Mutating an antibody Fv against a Burkholderiaceae lysozyme

Target: MHLSWWRQLDEVRQRVIANMCFNMGIDKLLGFAHMLAALKLHNFAVAAAEMKNSKWFGQVGDRAVRLCSAMSTGVMPVAAGVA

Starting Fv: VH: QVQLVQSGAEVKKPGSSVKVSCKASGGSISKLLIGWVRQAPGQGLEWVGSVMSALGILNYARKFQGRVTITADKSSNIAYMELTSLRFEDTAVYYCARLSASYYDDPSGDLYAYIDVWGQGTTVTVSS VL: QSALTQPPSASGSPGQSVTISCTGTYNDVRYMDFVSWYQQHAGKVPKLMIFELSKRPSGVPDRFSGSKSGNTASLTVSGLQAEDEADYYCSSSKSVFGPIVFGGGTKLTVL

The two are predicted to dock like this:
Amino acid sequence: MHLSWWRQLDEVRQRVIANMCFNMGIDKLLGFAHMLAALKLHNFAVAAAEMKNSKWFGQVGDRAVRLCSAMSTGVMPVAAGVA
Amino acid sequence: QVQLVQSGAEVKKPGSSVKVSCKASGGSISKLLIGWVRQAPGQGLEWVGSVMSALGILNYARKFQGRVTITADKSSNIAYMELTSLRFEDTAVYYCARLSASYYDDPSGDLYAYIDVWGQGTTVTVSS
Amino acid sequence: QSALTQPPSASGSPGQSVTISCTGTYNDVRYMDFVSWYQQHAGKVPKLMIFELSKRPSGVPDRFSGSKSGNTASLTVSGLQAEDEADYYCSSSKSVFGPIVFGGGTKLTVL
Repeated sequence: MHLSWWRQLDEVRQRVIANMCFNMGIDKLLGFAHMLAALKLHNFAVAAAEMKNSKWFGQVGDRAVRLCSAMSTGVMPVAAGVA
Repeated sequence: QVQLVQSGAEVKKPGSSVKVSCKASGGSISKLLIGWVRQAPGQGLEWVGSVMSALGILNYARKFQGRVTITADKSSNIAYMELTSLRFEDTAVYYCARLSASYYDDPSGDLYAYIDVWGQGTTVTVSS
Repeated sequence: QSALTQPPSASGSPGQSVTISCTGTYNDVRYMDFVSWYQQHAGKVPKLMIFELSKRPSGVPDRFSGSKSGNTASLTVSGLQAEDEADYYCSSSKSVFGPIVFGGGTKLTVL
């Protein structure tokens, strides 16, 4: 009903959604209707574009840039100096 | 704010099952990350597992895999932890808890959990 | 999963400062940045005292503080009061999708 379908996504996109959920709260995440609709159809380029076209993107800074890139590419940035 | 109220004490025989309930108020159970922690008499805290239905999150500690079932019922606003094939060592206080994640700008995307709300605990005694 | 090691006991007199340590393995240095601390009075439920290593929830006195050096996190209780007598547990986790690891607990006695 909410986002249970997201567990069918690859691990990277699951991390992106989890990060957004715990950053903005699930109610605000559910308000990203166009992004979520694109994501459900595995249209990651459109999902990333919708993320960039949001107030959240401007408010969260570098984390938002990395999450949009991960949404678009399917590659999570590697944490520098952490094994 | 969120409050968690648990079912009452249980006395069970070895080999039986127990199902502990955890009712939430101040929030929808499906949107809460609910964890279960137990504490044997005179012992420390031990993680059992967690659930967040809205995100499809469901985790069990390896020690309990195969014996524990954790669920959340949106309509009643109750989470449950069921433990089967009970042993004497399962005697403990079982807590439900609401978990939050640290919002830290970690390039790996890891989210670090901590417990900010505890239920009052449910004593489960396993004896013959 | 990595263990978190705490001393079994600690003590101090009223007004003094006491530090309780929580040591992970060196392979776990990163998750030590997010240690939380719980206070449990005898027969009571645990209460969150510190999260994200050094942050205090609303209502927790500022005489409770957290810090880290290497793979050891520390809870410092200054201006020790009789009511601070309790068990203290550290914990950490690497993921909201995985387990929370707890230390064995430290019994703090106020002399």

Binder residues carry H: or L: for the heavy or light chain, numbered sequentially along each, and unprefixed residues belong to the lysozyme. All structures and binding outcomes were computed from models, and none was measured.

The site was mostly helical, with a hydrophobic patch (W6, A18, C21, F22, I26) and several arginines. Initially, H:L55 packed against L3, W6 and C21, and H:K31 formed a salt bridge with D27. In the third heavy-chain CDR, H:D105 paired with R66 and H:D110 with R15. F22 met H:L33, H:A101, H:L111 and L:V96, while L:F97 lay against W6, R7 and A18.

H:L58F — predicted call: far better. The leucine had made no steady contact, whereas the phenylalanine packed against H2, L3 and S4 and formed a backbone hydrogen bond with S4. The pose shifted, bringing H:M52 onto I26 and H:L55 onto L29, and the backbone bond of H:L55 moved from W6 to W5. The broad ring probably gave the target's N-terminal loop a surface to settle on. This variant became the incumbent.

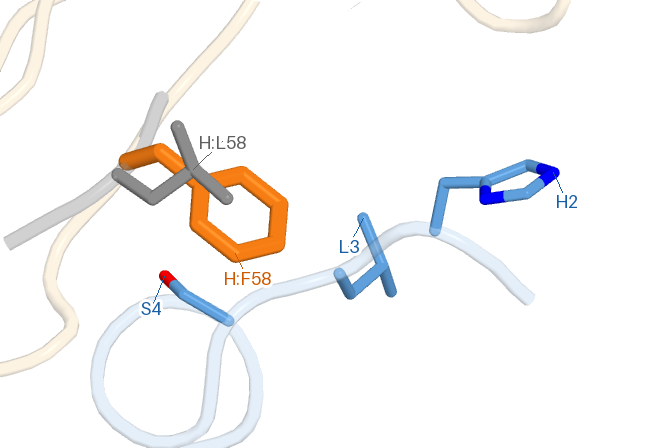
H:L58F beside H2, L3 and S4, with the old side chain gray, the new one orange and target residues blue. Throughout, dashed lines are the polar contacts of just the one model drawn; the discussion ignores those that don't recur across predictions.

H:L55I/H:D105H/H:P107S on the binder: predicted binding far down against the incumbent. H:L55 had packed against C21, I26, L29 and L30, H:D105 had paired with R63 and R66, and H:P107 had only grazed the target. The variant could not be placed reliably. Losing an acid between two arginines was a plausible cost, but the three effects were inseparable.

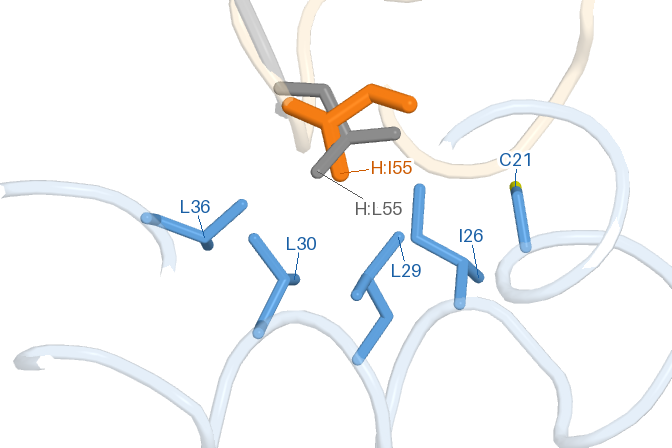
H:L55I laid onto the earlier pose, with C21, I26, L29, L30 and L36.

The L:F97V variant was predicted to bind far worse. The phenylalanine had spanned W6, A18 and F22, and with valine no dependable pose emerged. A short, branched side chain presumably could not bridge the two aromatic residues.

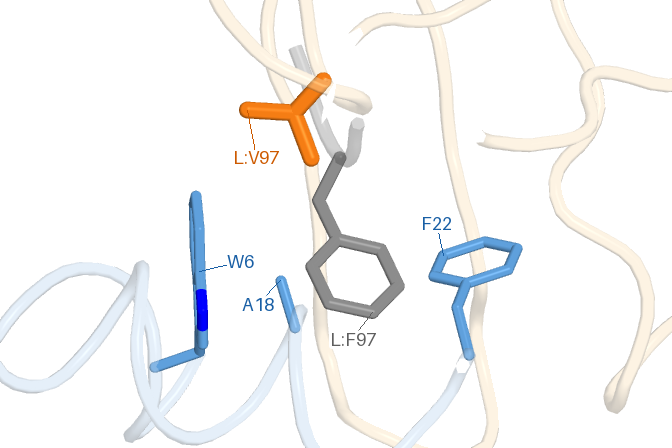
L:F97V with W6, A18 and F22.

When the binder took on H:A54G/H:F58L, its modelled engagement was severely impaired. Position H:54 had little contact with either residue, while leucine at H:58 gave up the hold on H2, L3 and S4. The pose moved, and H:L55 lost W5 and L29. This fitted a need for the ring, although glycine may also have loosened the loop.

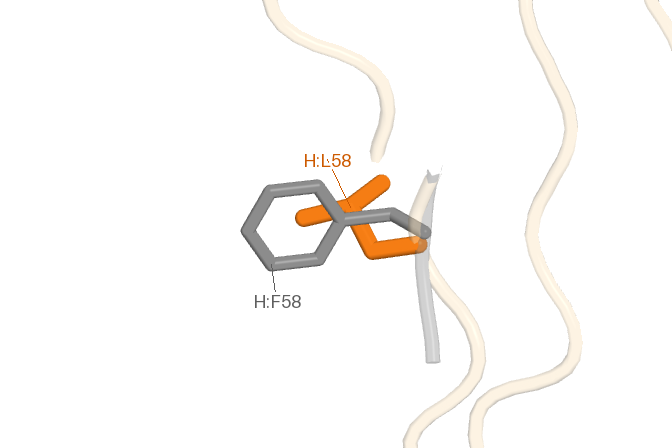
H:F58L, with no target residue near enough to be drawn.

Given H:F58L/H:Y103R, the binder was expected to bind far worse. Again the N-terminal contacts vanished and the pose shifted, taking H:M52 off C21 and I26. Where the tyrosine had brushed N23 and R63, arginine made a backbone hydrogen bond with R63, but it also brought positive charge to a basic region.

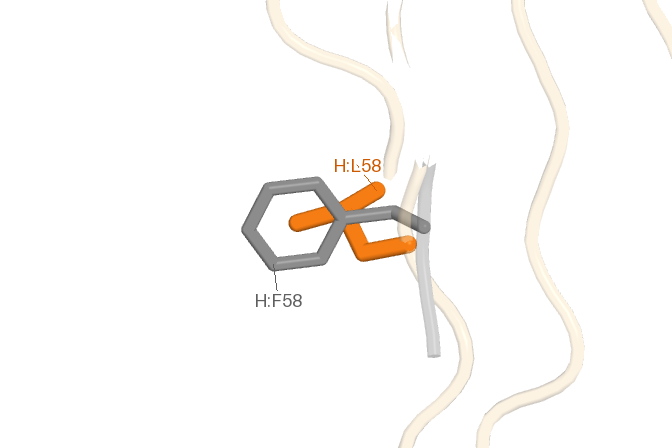
H:F58L in the variant that also carried H:Y103R, with no target residue in range.

Here H:S108V/L:S95D lowered predicted binding. Valine exchanged the serine's backbone bond with R15 for packing against R66, L67, M76 and P77, and the aspartate lost a faint contact with W6. In the shifted pose, H:L55 left W5 and L29 for W6. The new packing apparently did not repay the rearrangement.

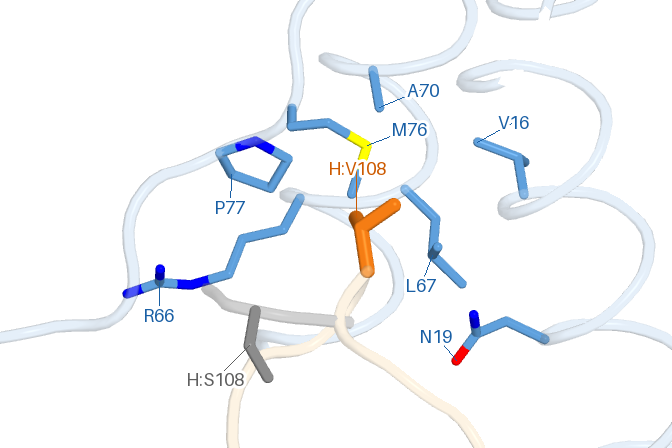
H:S108V among V16, N19, R66, L67, A70, M76 and P77.

H:A101L — predicted call: far worse. Alanine had rested against F22, and the leucine variant had no trustworthy placement. With several binder residues already surrounding that ring, there was probably room for little more than a methyl group.

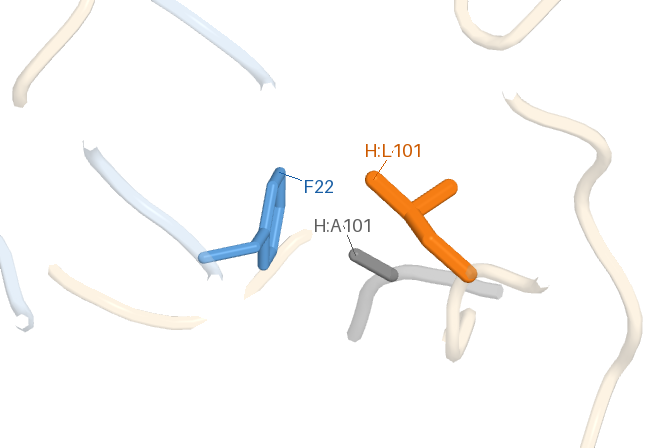
H:A101L next to F22.

H:G56Y/H:Y103F on the binder: computed binding sharply down. Both positions had been marginal, and both gained contacts, H:Y56 with L3, S4 and R7, and H:F103 with F22, N23 and R63. However, the pose changed and H:L55 again lost W5 and L29. Bulk in place of glycine may have displaced the loop, though neither mutation was tested alone.

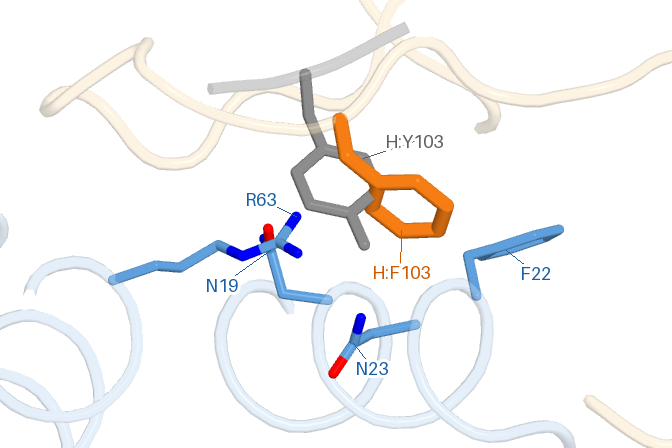
H:Y103F with N19, F22, N23 and R63.

The H:I57Y/H:S108R variant bound far worse in the model. Isoleucine had packed against both W5 and W6, but tyrosine kept only W6, and H:L55 slid off L29 and L30. Arginine retained the backbone bond with R15 while placing a like charge nearby. Either change could have contributed.

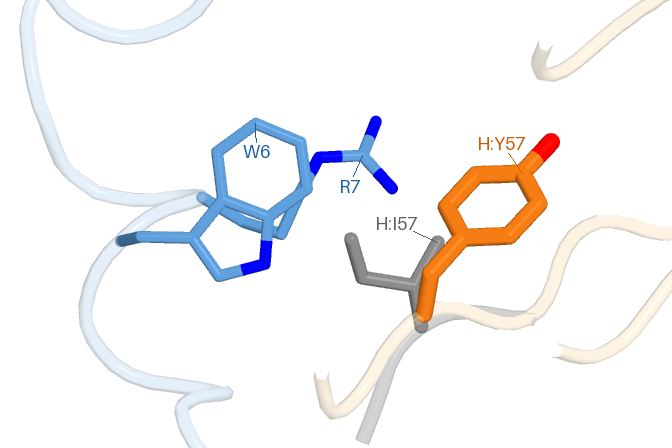
H:I57Y with W6 and R7.

With H:M52L/H:L111V, predicted engagement was enhanced. H:L52 kept I26 but dropped C21, and H:V111 kept N19 and F22 but dropped A18. H:K31 also lost packing against D27. These losses did not explain the gain, which could not be assigned to either mutation. Both were carried into the new incumbent.

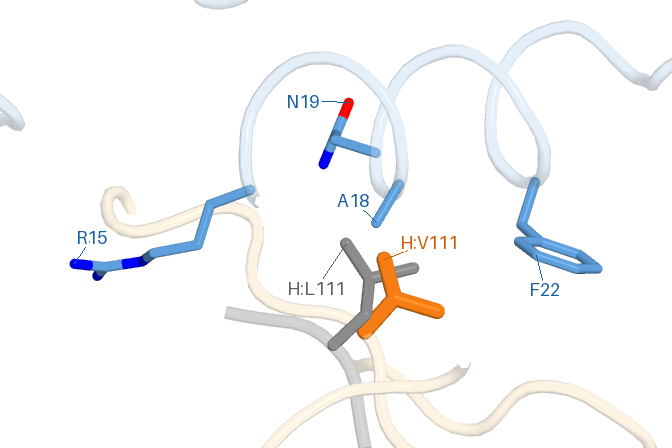
H:L111V with R15, A18, N19 and F22.

Given H:F58L alone, the binder was expected to bind worse. Leucine abandoned H2, L3 and S4 and only skimmed W6 and R7. Neighbours suffered too: H:I57 lost W5, H:N59 its hydrogen bond to R7, and framework H:Q65 its bond to the H2 backbone. This isolated reversal suggested that the ring supported a wider network.

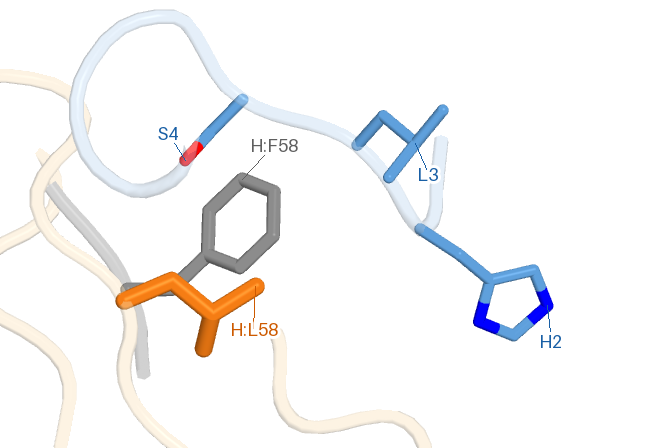
H:F58L with H2, L3 and S4.

Here H:F58L/H:D110N reduced predicted binding. The N-terminal packing disappeared as before, and asparagine gave up the salt bridge with R15, although H:D105 gained one with R66. Since H:F58L alone also lowered the prediction, this said little about H:D110N.

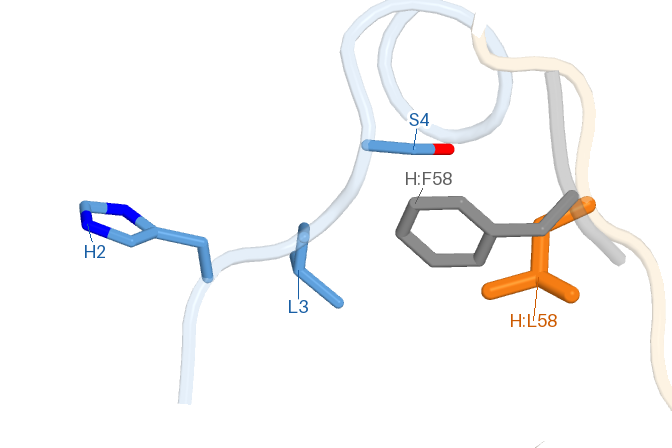
H:F58L in the variant that also carried H:D110N, with H2, L3 and S4.

H:S108Y/H:G109N/H:D110N — predicted call: about the same. Tyrosine reached A79, where serine had only brushed R15 and M76. H:N109 packed against L67 but lacked the glycine's backbone bond with N19. The salt bridge from H:110 to R15 went, as did a close approach between the like charges of L:R30 and R15. Gains and losses may have cancelled, and the incumbent stayed.

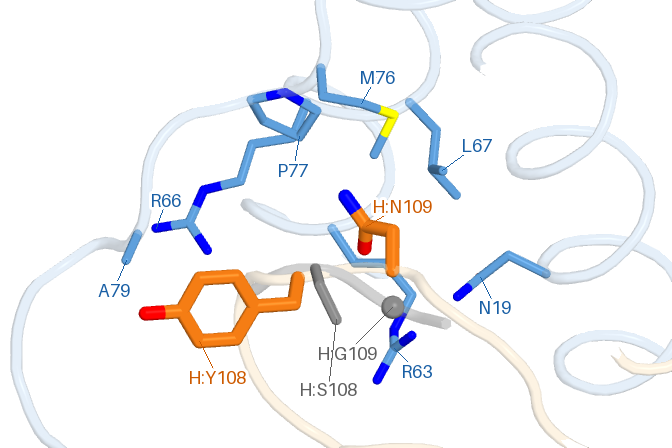
H:G109N and H:S108Y with N19, R63, R66, L67, M76, P77 and A79.

H:L33I/H:L55F/L:S95F on the binder: predicted binding far down. H:I33 packed more fully against F22, H:F55 kept the leucine's contacts with W5, I26, L29 and L30, and L:F95 went from serine's light touch on W6 to packing against W6 and R15. Elsewhere, L:F97 lost F22 and H:Q65 its bond to H2. Crowding was possible, but the contacts did not clearly account for so large a drop.

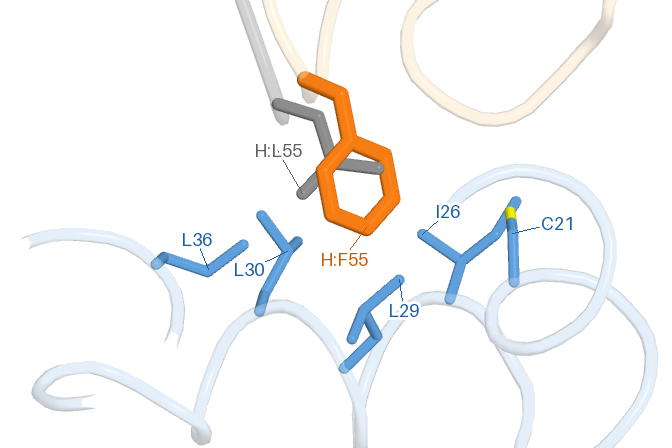
H:L55F with C21, I26, L29, L30 and L36.

The H:Y103E/H:G109N/H:D110N variant was predicted to bind better. Glutamate made no steady contact, giving up the tyrosine's packing and hydrogen bond with F22. This time H:N109 kept the backbone bond with N19, while hydrogen-bonding to R66 and packing against L67. H:N110 lay against R15 without a salt bridge, H:D105 gained R63 and R66, and the L:R30 approach to R15 disappeared. The same asparagines had brought no gain alongside H:S108Y, so keeping that serine or adding an acid near the arginines may have mattered. All three mutations entered the incumbent.

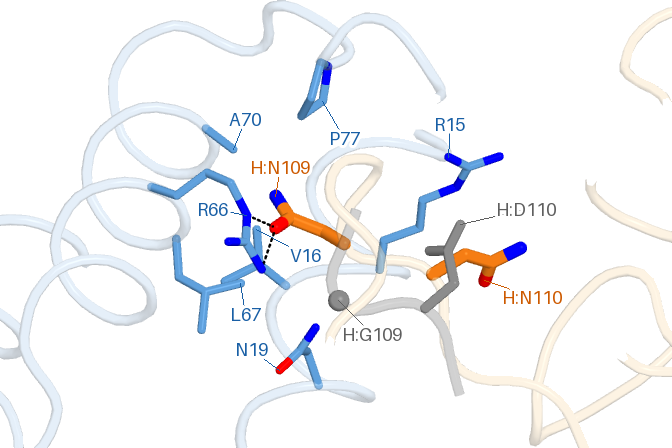
H:G109N and H:D110N with R15, V16, N19, R66, L67, A70 and P77.

When the binder took on H:F58L/H:N109L, its computed engagement was greatly impaired. H:L58 again released the N-terminal loop, and H:I57, H:N59 and H:Q65 lost packing. H:L109 kept N19 and packed against R66, L67 and P77, but could not donate or accept a side-chain hydrogen bond at R66. That may have added to the cost of removing the ring.

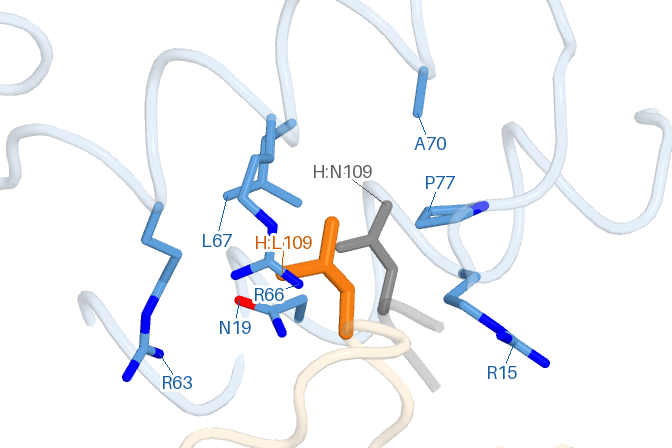
H:N109L with R15, N19, R63, R66, L67, A70 and P77.

Given H:L33G/H:I57L/L:R30A, the binder was expected to bind far worse. H:G33 and L:A30 lost slight contacts, with F22 and with A79, A80 and G81 respectively. H:L57 kept W6 but lost W5, as tyrosine had there. The pose shifted, pulling H:K31 and H:L52 off I26. No single cause could be singled out.

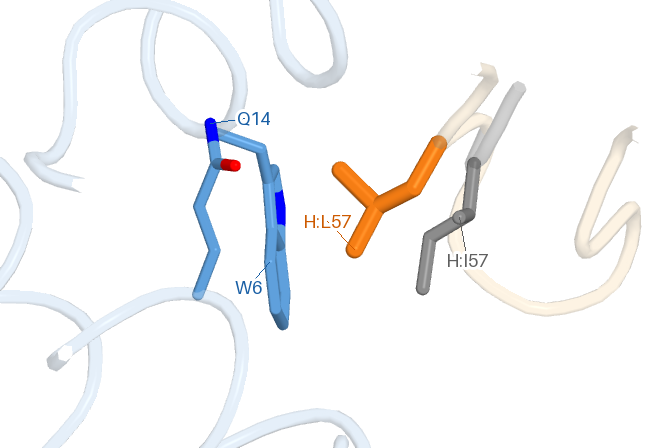
H:I57L with W6 and Q14.

The best design overall carried H:M52L/H:L58F/H:Y103E/H:G109N/H:D110N/H:L111V and an unchanged light chain. It was predicted to bind far better than the start, with a confidently modelled interface.

Final Fv: VH: QVQLVQSGAEVKKPGSSVKVSCKASGGSISKLLIGWVRQAPGQGLEWVGSVLSALGIFNYARKFQGRVTITADKSSNIAYMELTSLRFEDTAVYYCARLSASEYDDPSNNVYAYIDVWGQGTTVTVSS VL: QSALTQPPSASGSPGQSVTISCTGTYNDVRYMDFVSWYQQHAGKVPKLMIFELSKRPSGVPDRFSGSKSGNTASLTVSGLQAEDEADYYCSSSKSVFGPIVFGGGTKLTVL

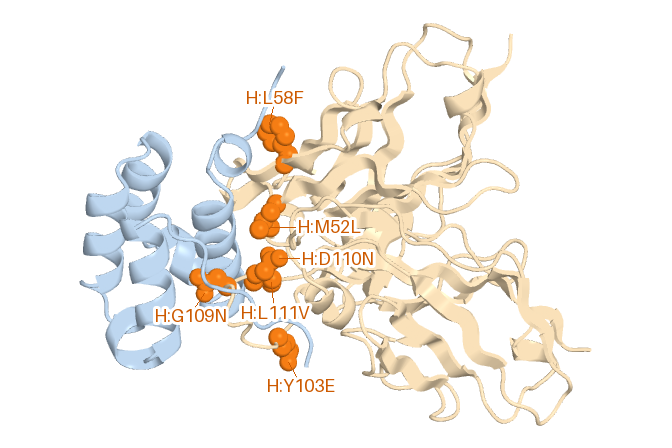
The final complex, with the target pale blue, the binder pale orange and mutated side chains as orange spheres.

For this target, the predictions favored three features most clearly, each supported by a single mutation: phenylalanine at H:58 against the N-terminal loop, phenylalanine at L:97 across W6, A18 and F22, and a small residue at H:101 beside F22. Evidence from combined mutations favored aliphatic side chains on the hydrophobic patch, with H:L52 on I26, H:L55 on I26, L29 and L30, and H:I57 on both tryptophans. Toward the arginines, it favored acidic or neutral polar residues: H:D105 at R63 and R66, H:N109 at R66, and H:S108 and H:N110 at R15, where a salt bridge appeared dispensable. The models argued against shrinking either phenylalanine or enlarging H:101 and, less firmly, against added positive charge near the arginines or bulky rings at H:55 to H:57. Extra local contacts brought no predicted gain when H:L55 was pulled away from W5 and L29.